# Designing a minibinder against a CopG domain protein

A histidine on an exposed β-strand marks this site on the ribbon-helix-helix CopG domain-containing protein from the TACK group of archaea. Every structure and outcome described here is computed, and nothing has been measured.

Target sequence: MILVIRGVDNKKLREFKAEAKRRGLSLSQALEEAIELWLKKVEADENNAAYEREKNRLKEYYGKYAVFAYGKLLGVYETLEDVTETLKKLSQRPRHSIVVRIGIDDAARAEMEWWGGSLSKSKL

Starting binder, 63 residues: EIYFSKGNIRILLERYGDGYRATVLYVDENGNVLYEFVVEFPFSSEDSLEEALRFVRDFLRNQ

Co-folded model of the target and the binder:
Amino acid sequence: MILVIRGVDNKKLREFKAEAKRRGLSLSQALEEAIELWLKKVEADENNAAYEREKNRLKEYYGKYAVFAYGKLLGVYETLEDVTETLKKLSQRPRHSIVVRIGIDDAARAEMEWWGGSLSKSKL
Amino acid sequence: EIYFSKGNIRILLERYGDGYRATVLYVDENGNVLYEFVVEFPFSSEDSLEEALRFVRDFLRNQ
Repeated sequence: MILVIRGVDNKKLREFKAEAKRRGLSLSQALEEAIELWLKKVEADENNAAYEREKNRLKEYYGKYAVFAYGKLLGVYETLEDVTETLKKLSQRPRHSIVVRIGIDDAARAEMEWWGGSLSKSKL
Repeated sequence: EIYFSKGNIRILLERYGDGYRATVLYVDENGNVLYEFVVEFPFSSEDSLEEALRFVRDFLRNQ
């Protein structure tokens, strides 16, 4: 496919072309890579936002797995095997998903409440 | 930075931020990527690598 784009910043375009050349990529190859990265970033941002919206409600499911895709919570699952089967069955082909073991993977984020004092947590 | 391959599926597992990222690639007979799907296991935990490796194993099973 031939694509003509106007109004792109010259400095950015020069830097993009130079980087593609350094990597041994054609301009079209570099552009396809950039497009996929941008689309993946959009999906990742949406999934991260969904996690932030749901994280407090999910605390009651300590030790279970939360799965995010399509910018929303898909579900909470008992086992990693259930998570894997769910992700294999996704029909709309998302570019990104998030899997979090509730209260275990994200435990460090609960530290925000100690900013006014010193809380020492010995892990060993 | 671990690479797995079985049939038309290739998975790159790598450290990503405080966690792991599994990049699942579906390829054709010539090695062209038809579909890319990222599964992120974010946040620090002692189990993050084990979780990611189990995902990879289970995902490649019965492909």

The binder's fourth strand pairs with target R95 to V99, passing the histidine, H96. The following loop lies near target Y51, V100 and D105, and the binder's helix rests against target L80 to K88. Each round changes the current lead, initially the starting binder, and is compared with it.

## Round 1: V38D/E40I/R54N

With V38D/E40I/R54N, predicted affinity falls sharply, and the binder cannot be placed reliably. In the lead, strand residues V38 and E40 make backbone hydrogen bonds to the target and flank its H96, while helix residue R54 touches target L80. Adding charge at 38 while removing the hydrogen-bonding side chain at 40 may disturb the strand pairing.

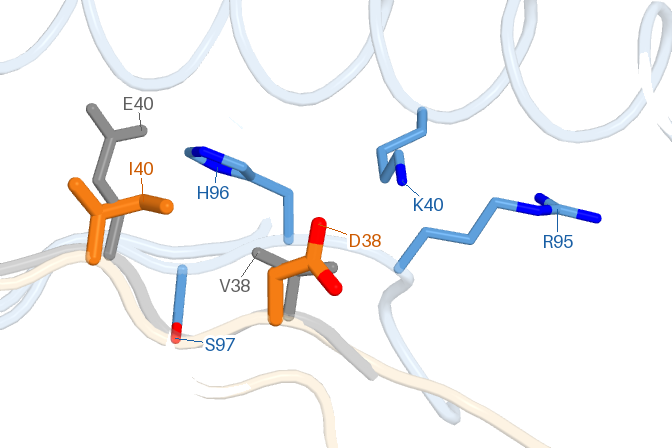
V38D and E40I overlaid on the earlier pose near target K40, R95, H96 and S97, with old side chains gray, new ones orange and target residues blue. These views use one predicted model apiece and draw its polar contacts as dashes; the description keeps to bonds found in a majority of the models.

## Round 2: Y35D/D47P/S48A

Y35D/D47P/S48A ranks better and becomes the current lead. On the strand, Y35 lay against target R93 and hydrogen-bonded to the P94 backbone; D35 instead forms a salt bridge with R93. Early in the helix, P47 trades a salt bridge with target R101 for contact with I104, and A48 sits closer against D105. Binder Y26 also reaches R93, while F37 loses several contacts. The new charge pair and proline's suitability for a helix start are both plausible contributors.

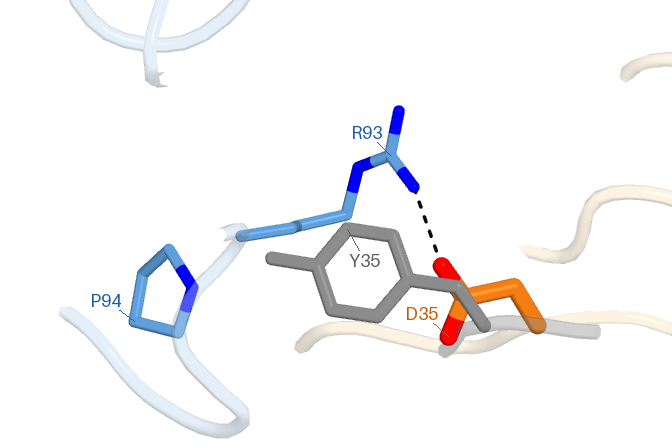
Y35D beside target R93 and P94.

## Round 3: F37M/E40D

The modelled interface improves with F37M/E40D, and both changes are kept. F37 touched target R93 and R95, whereas the flexible M37 touches R93 and P94. D40 preserves the backbone pairing and the hydrogen bond to target H96, and now also nestles against that histidine. Binder Y26 gains a hydrogen bond to R93. The smaller side chains may let the strand settle more closely, though their effects cannot be separated.

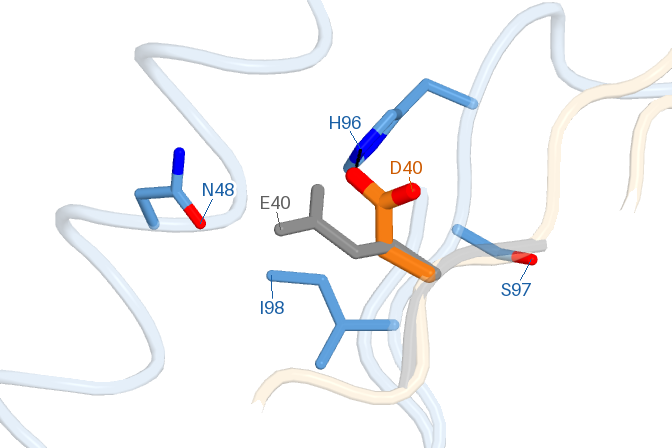
E40D among target N48, H96, S97 and I98.

## Round 4: V39I/D58K

V39I/D58K comes out behind in the prediction and is dropped. Strand residue 39 touches target V99 either way. On the helix, K58 leaves target T84 for L80 and E81, forming a salt bridge with the latter, and binder E51 gains polar bonds to target Y65 and R101. These contacts look favorable and do not explain the loss.

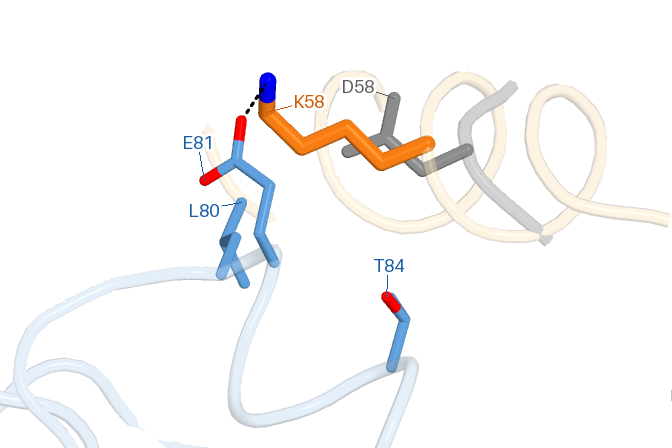
D58K near target L80, E81 and T84.

## Round 5: D40W/P42G

D40W/P42G brings a large predicted loss, with no dependable binding geometry. D40 had bonded to target H96, and loop residue P42 had covered I98 and V100. Tryptophan may be too bulky beside the histidine, and glycine probably loosens the loop while removing its nonpolar contact.

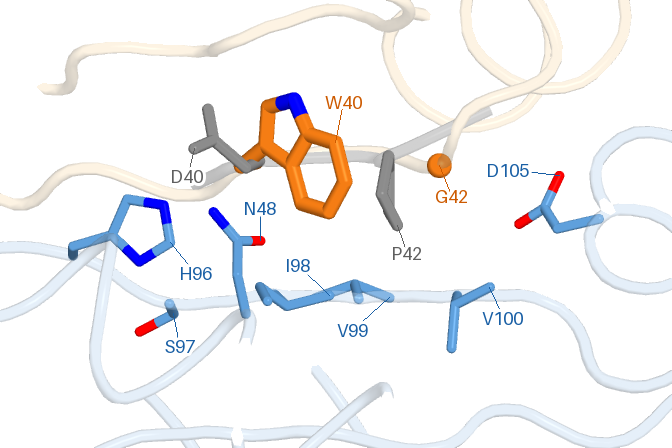
D40W and P42G beside target N48, H96 to V100, and D105.

## Round 6: F43Y/F59Y

Adding two hydroxyls through F43Y/F59Y makes the design rank far worse. Loop residue F43 sat among target Y51, V100, D105, D106 and R109. Y43 touches V100, I104 and D105, and nearby binder S45 and A48 lose their hold on D105. On the helix, Y59 keeps the old contacts with target T84 and K88. This points to position 43 as the likelier cause, although it is not changed alone.

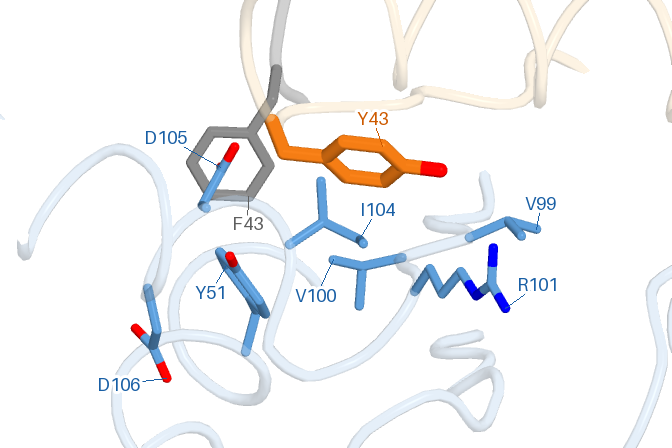
F43Y among target Y51, V99 to R101, and I104 to D106.

## Round 7: F43K/F59L

Predicted affinity falls steeply with F43K/F59L, and the binder's position becomes uncertain. Lysine might seem suited to target D105 and D106, but it lacks the flat ring that lay against Y51 and V100. Leucine also offers less surface to target T84 and K88. Either loss could matter.

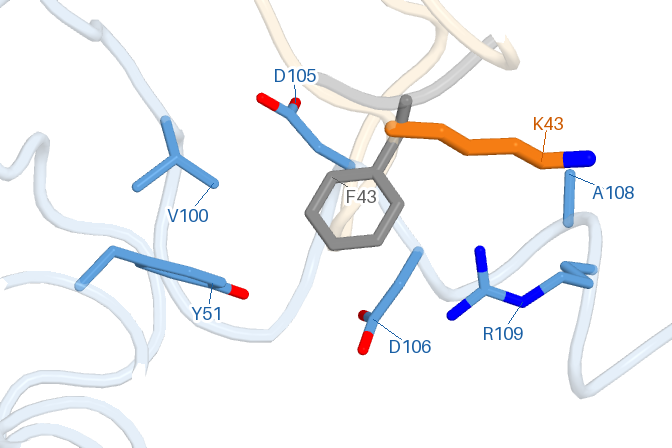
F43K overlaid on the earlier pose near target Y51, V100, D105, D106 and R109.

## Round 8: E36V/V38L/Q63F

The modelled interface deteriorates markedly under E36V/V38L/Q63F. On the strand, V36 gives up the salt bridge to target K40 and only grazes R95, while L38 retains most of valine's contacts. At the C-terminus, F63 exchanges a hydrogen bond to target E85 for contact with K88. The missing salt bridge is a reasonable suspect, though leucine's poorer strand preference could contribute.

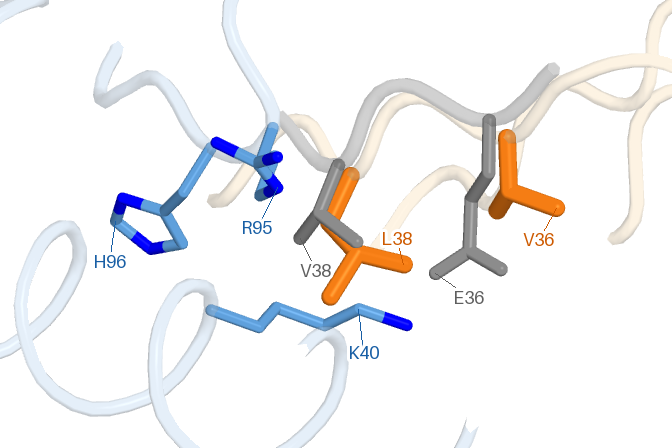
V38L and E36V near target K40, R95 and H96.

## Round 9: Y26F/Q63D

Y26F/Q63D leaves predicted affinity about level, so the lead stays. F26, on the third strand, still lies against target R93 but cannot hydrogen-bond to it. D63 loses the bond to target E85, while binder R61 gains a salt bridge with E81. Both lost hydrogen bonds appear dispensable, unless the new bridge compensates.

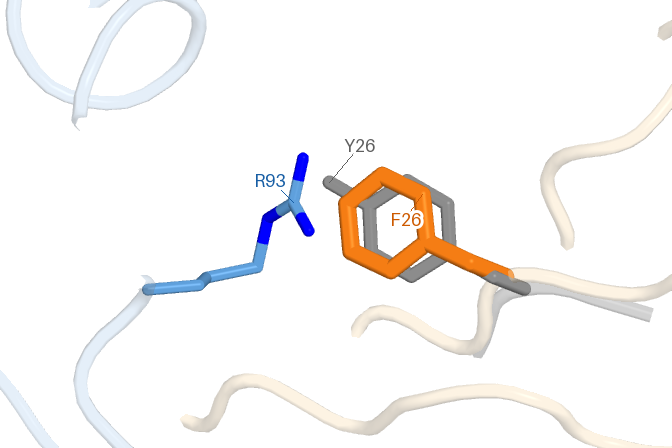
Y26F beside target R93.

## Round 10: V38A/E51N

V38A/E51N ranks about the same and is not carried forward. A38 loses side-chain contact with target K40 and H96 but keeps the backbone pairing with R95 and S97, suggesting that the backbone matters more here. Helix residue E51 touched target Y65 and R101 and sat near the like-charged D105. N51 hydrogen-bonds to D105 instead, so gains and losses may cancel.

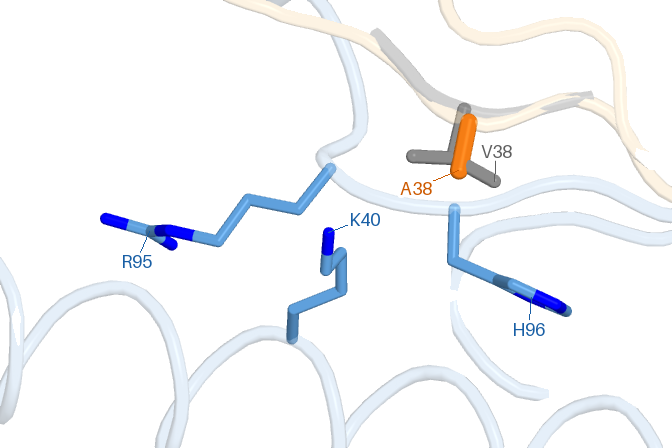
V38A near target K40, R95 and H96.

## Round 11: P42R/S45T/R61Y

The prediction puts P42R/S45T/R61Y far behind. R42 keeps proline's contacts and adds hydrogen bonds to target N48 and the V99 backbone. However, T45 loses the bond to the target D105 backbone, and Y61 loses the one to K88. The binder shifts, drawing its F43 away from target Y51, D105 and D106, which probably outweighs the new bonds.

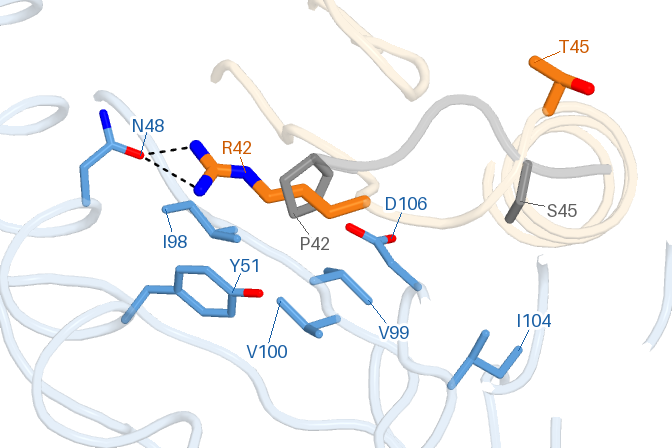
P42R and S45T near target N48, Y51, I98 to V100, I104 and D106.

## Round 12: S45D/F55Y/R61W

A large predicted loss follows S45D/F55Y/R61W, and no convincing complex emerges. S45 had bonded to the target D105 backbone, F55 had rested on T84 and L87, and R61 had a backbone hydrogen bond to K88. Aspartate may be repelled by the acidic target loop, and tyrosine's hydroxyl may fit poorly in the helix contact.

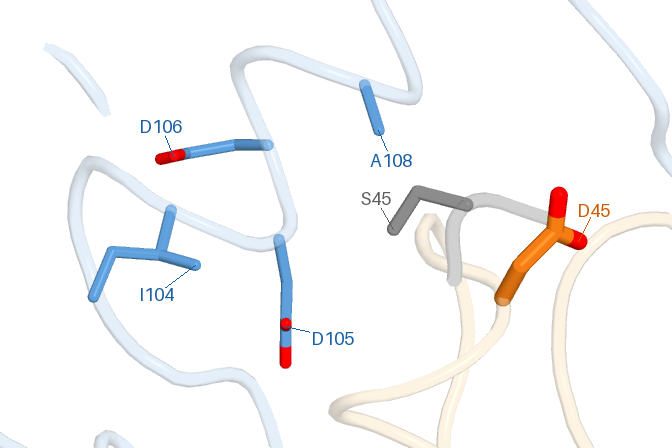
S45D beside target I104, D105, D106 and A108.

## Round 13: R21Q/F43L/N62I

R21Q/F43L/N62I ranks much worse, without a trustworthy placement. R21 on the third strand and N62 on the helix only brushed target H96 and K88, respectively. F43 had far broader contact, so its replacement is the likeliest cause, hinting that a nonpolar side chain is not enough there.

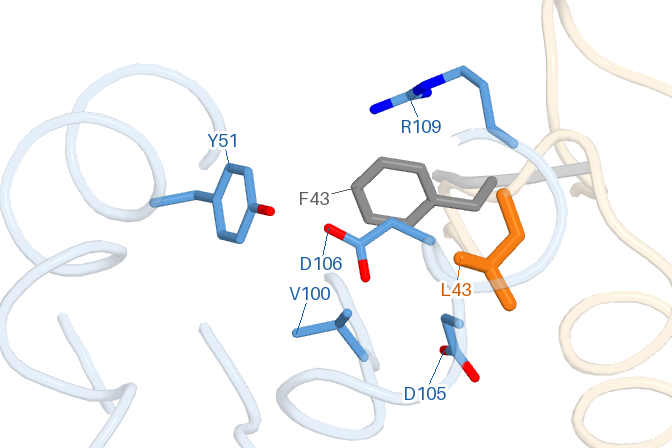
F43L overlaid on the earlier pose near target Y51, V100, D105, D106 and R109.

## Round 14: E36D/F55L/D58P

With E36D/F55L/D58P, the modelled interface deteriorates badly. D36 keeps the salt bridge to target K40. L55 loses phenylalanine's contact with target L87 and touches L80, while P58 lies against E81 and T84. Further back, binder S45, P47 and A48 release target I104 and D105. A proline this deep in the helix probably distorts it, and the lost ring may add to the cost.

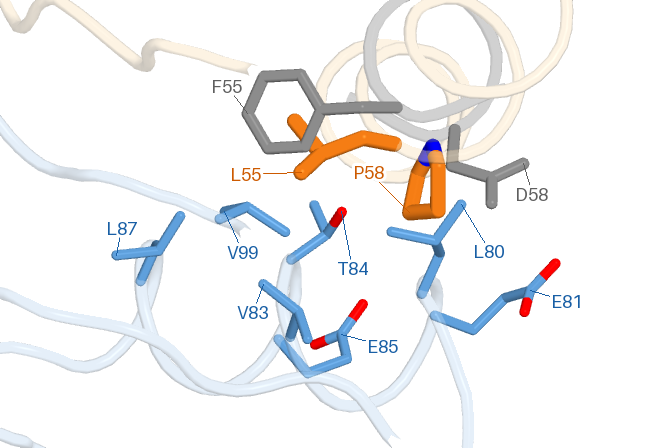
D58P and F55L against target L80, E81, V83, T84, E85 and L87.

## Round 15: R21L/F43K/D58E

Predicted affinity drops a long way with R21L/F43K/D58E, leaving the docking unresolved. R21 had little contact with the target, and D58E preserves the charge beside target T84. As in round 7, lysine replaces the ring that met target Y51 and V100, and that shared change is the most plausible cause.

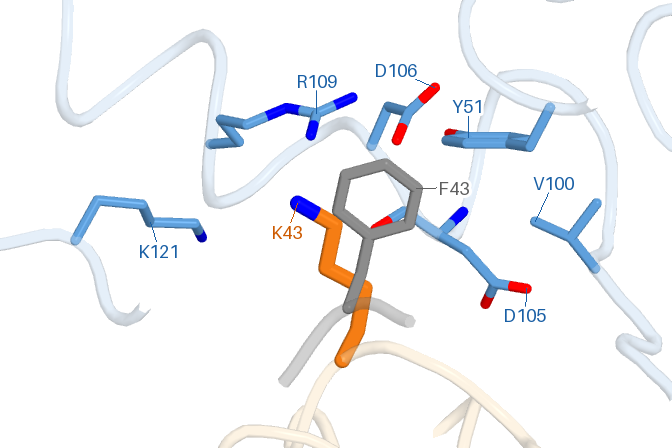
F43K near target Y51, V100, D105, D106 and R109.

## Round 16: D35Q/R54I

D35Q/R54I comes out far behind in the prediction, and its binding mode is uncertain. Glutamine cannot reproduce D35's salt bridge with target R93. Isoleucine replaces the long arginine that reached target L80 and favors helices less. Round 1 also replaced R54 and fared poorly, but neither round isolates it.

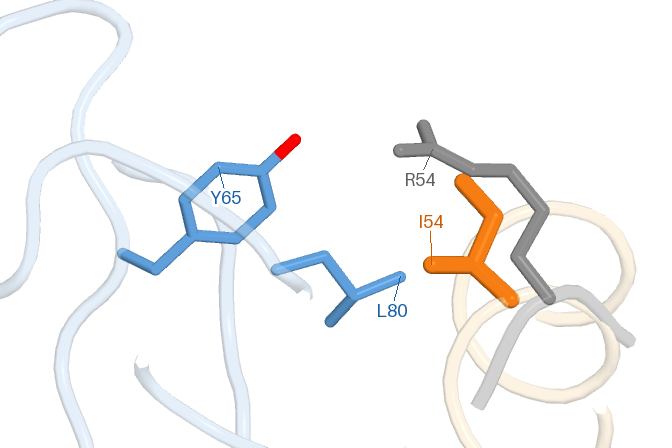
R54I overlaid on the earlier pose near target Y65 and L80.

## Round 17: E51D/D58V

E51D/D58V yields a predicted gain and becomes the current lead. The shorter D51 hydrogen-bonds to target Y65 and touches R101 and D105, despite sharing the latter's charge. V58 keeps contact with target T84 and adds E81, while binder F55 now reaches V83. Removing an acid near E81 may help the helices meet, but K58 also did so in a round that ranked worse. A compact, neutral side chain may fit better, or D51 may supply the gain.

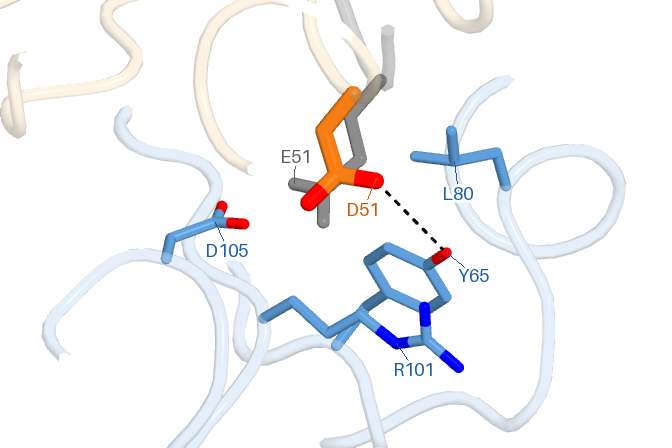
E51D among target Y65, L80, R101 and D105.

## Round 18: F43M/D51Q

F43M/D51Q ranks far worse, and the lead is retained. M43 makes no lasting contact where phenylalanine met target Y51, V100, D105 and D106. Q51 still touches target R101 but loses the bond to Y65. Binder S45 and P47 also lose their target contacts, suggesting that the loop comes away without its ring.

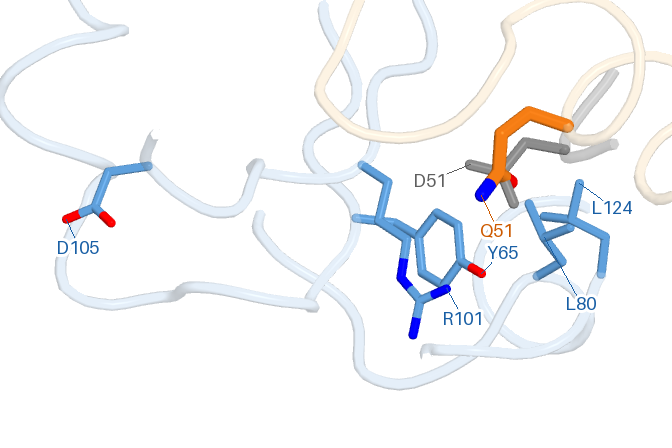
D51Q near target Y65, L80, R101 and D105.

## The final design

The best design comes from round 17 and carries Y35D/F37M/E40D/D47P/S48A/E51D/D58V. It ranks far better than the start, and its interface is predicted with confidence.

Final sequence: EIYFSKGNIRILLERYGDGYRATVLYVDENGNVLDEMVVDFPFSSEPALEDALRFVRVFLRNQ

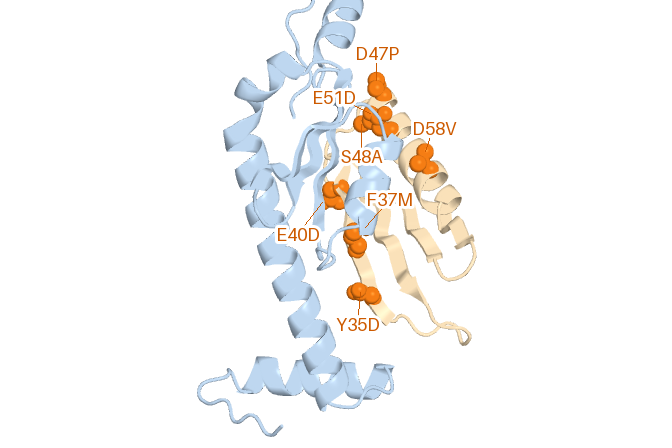
The final complex, with the target pale blue, the binder pale orange and side chains that differ from the start as orange spheres.

## What this target wants

The predictions favor a binder strand paired with target R95, S97 and V99 through the backbone of positions 38 and 40. Valine or alanine suits 38, and a short acid at 40 suits target H96. Acids at 35 and 36 meet target R93 and K40, with methionine at 37 beside P94.

In the loop, they favor phenylalanine at 43 against target Y51 and V100, supported by P42 and S45. Every variant with tyrosine, lysine, leucine or methionine at 43 ranks far worse, though each carries other changes too.

On the helix, the favored arrangement has P47 and A48 by target I104 and D105, D51 bonded to Y65, and R54, F55, V58 and F59 covering the target helix from L80 to K88. The predictions argue against mid-helix proline, bulk at 40, an acid at 38 or 45, and extra polar bonds that come at the price of displacing F43.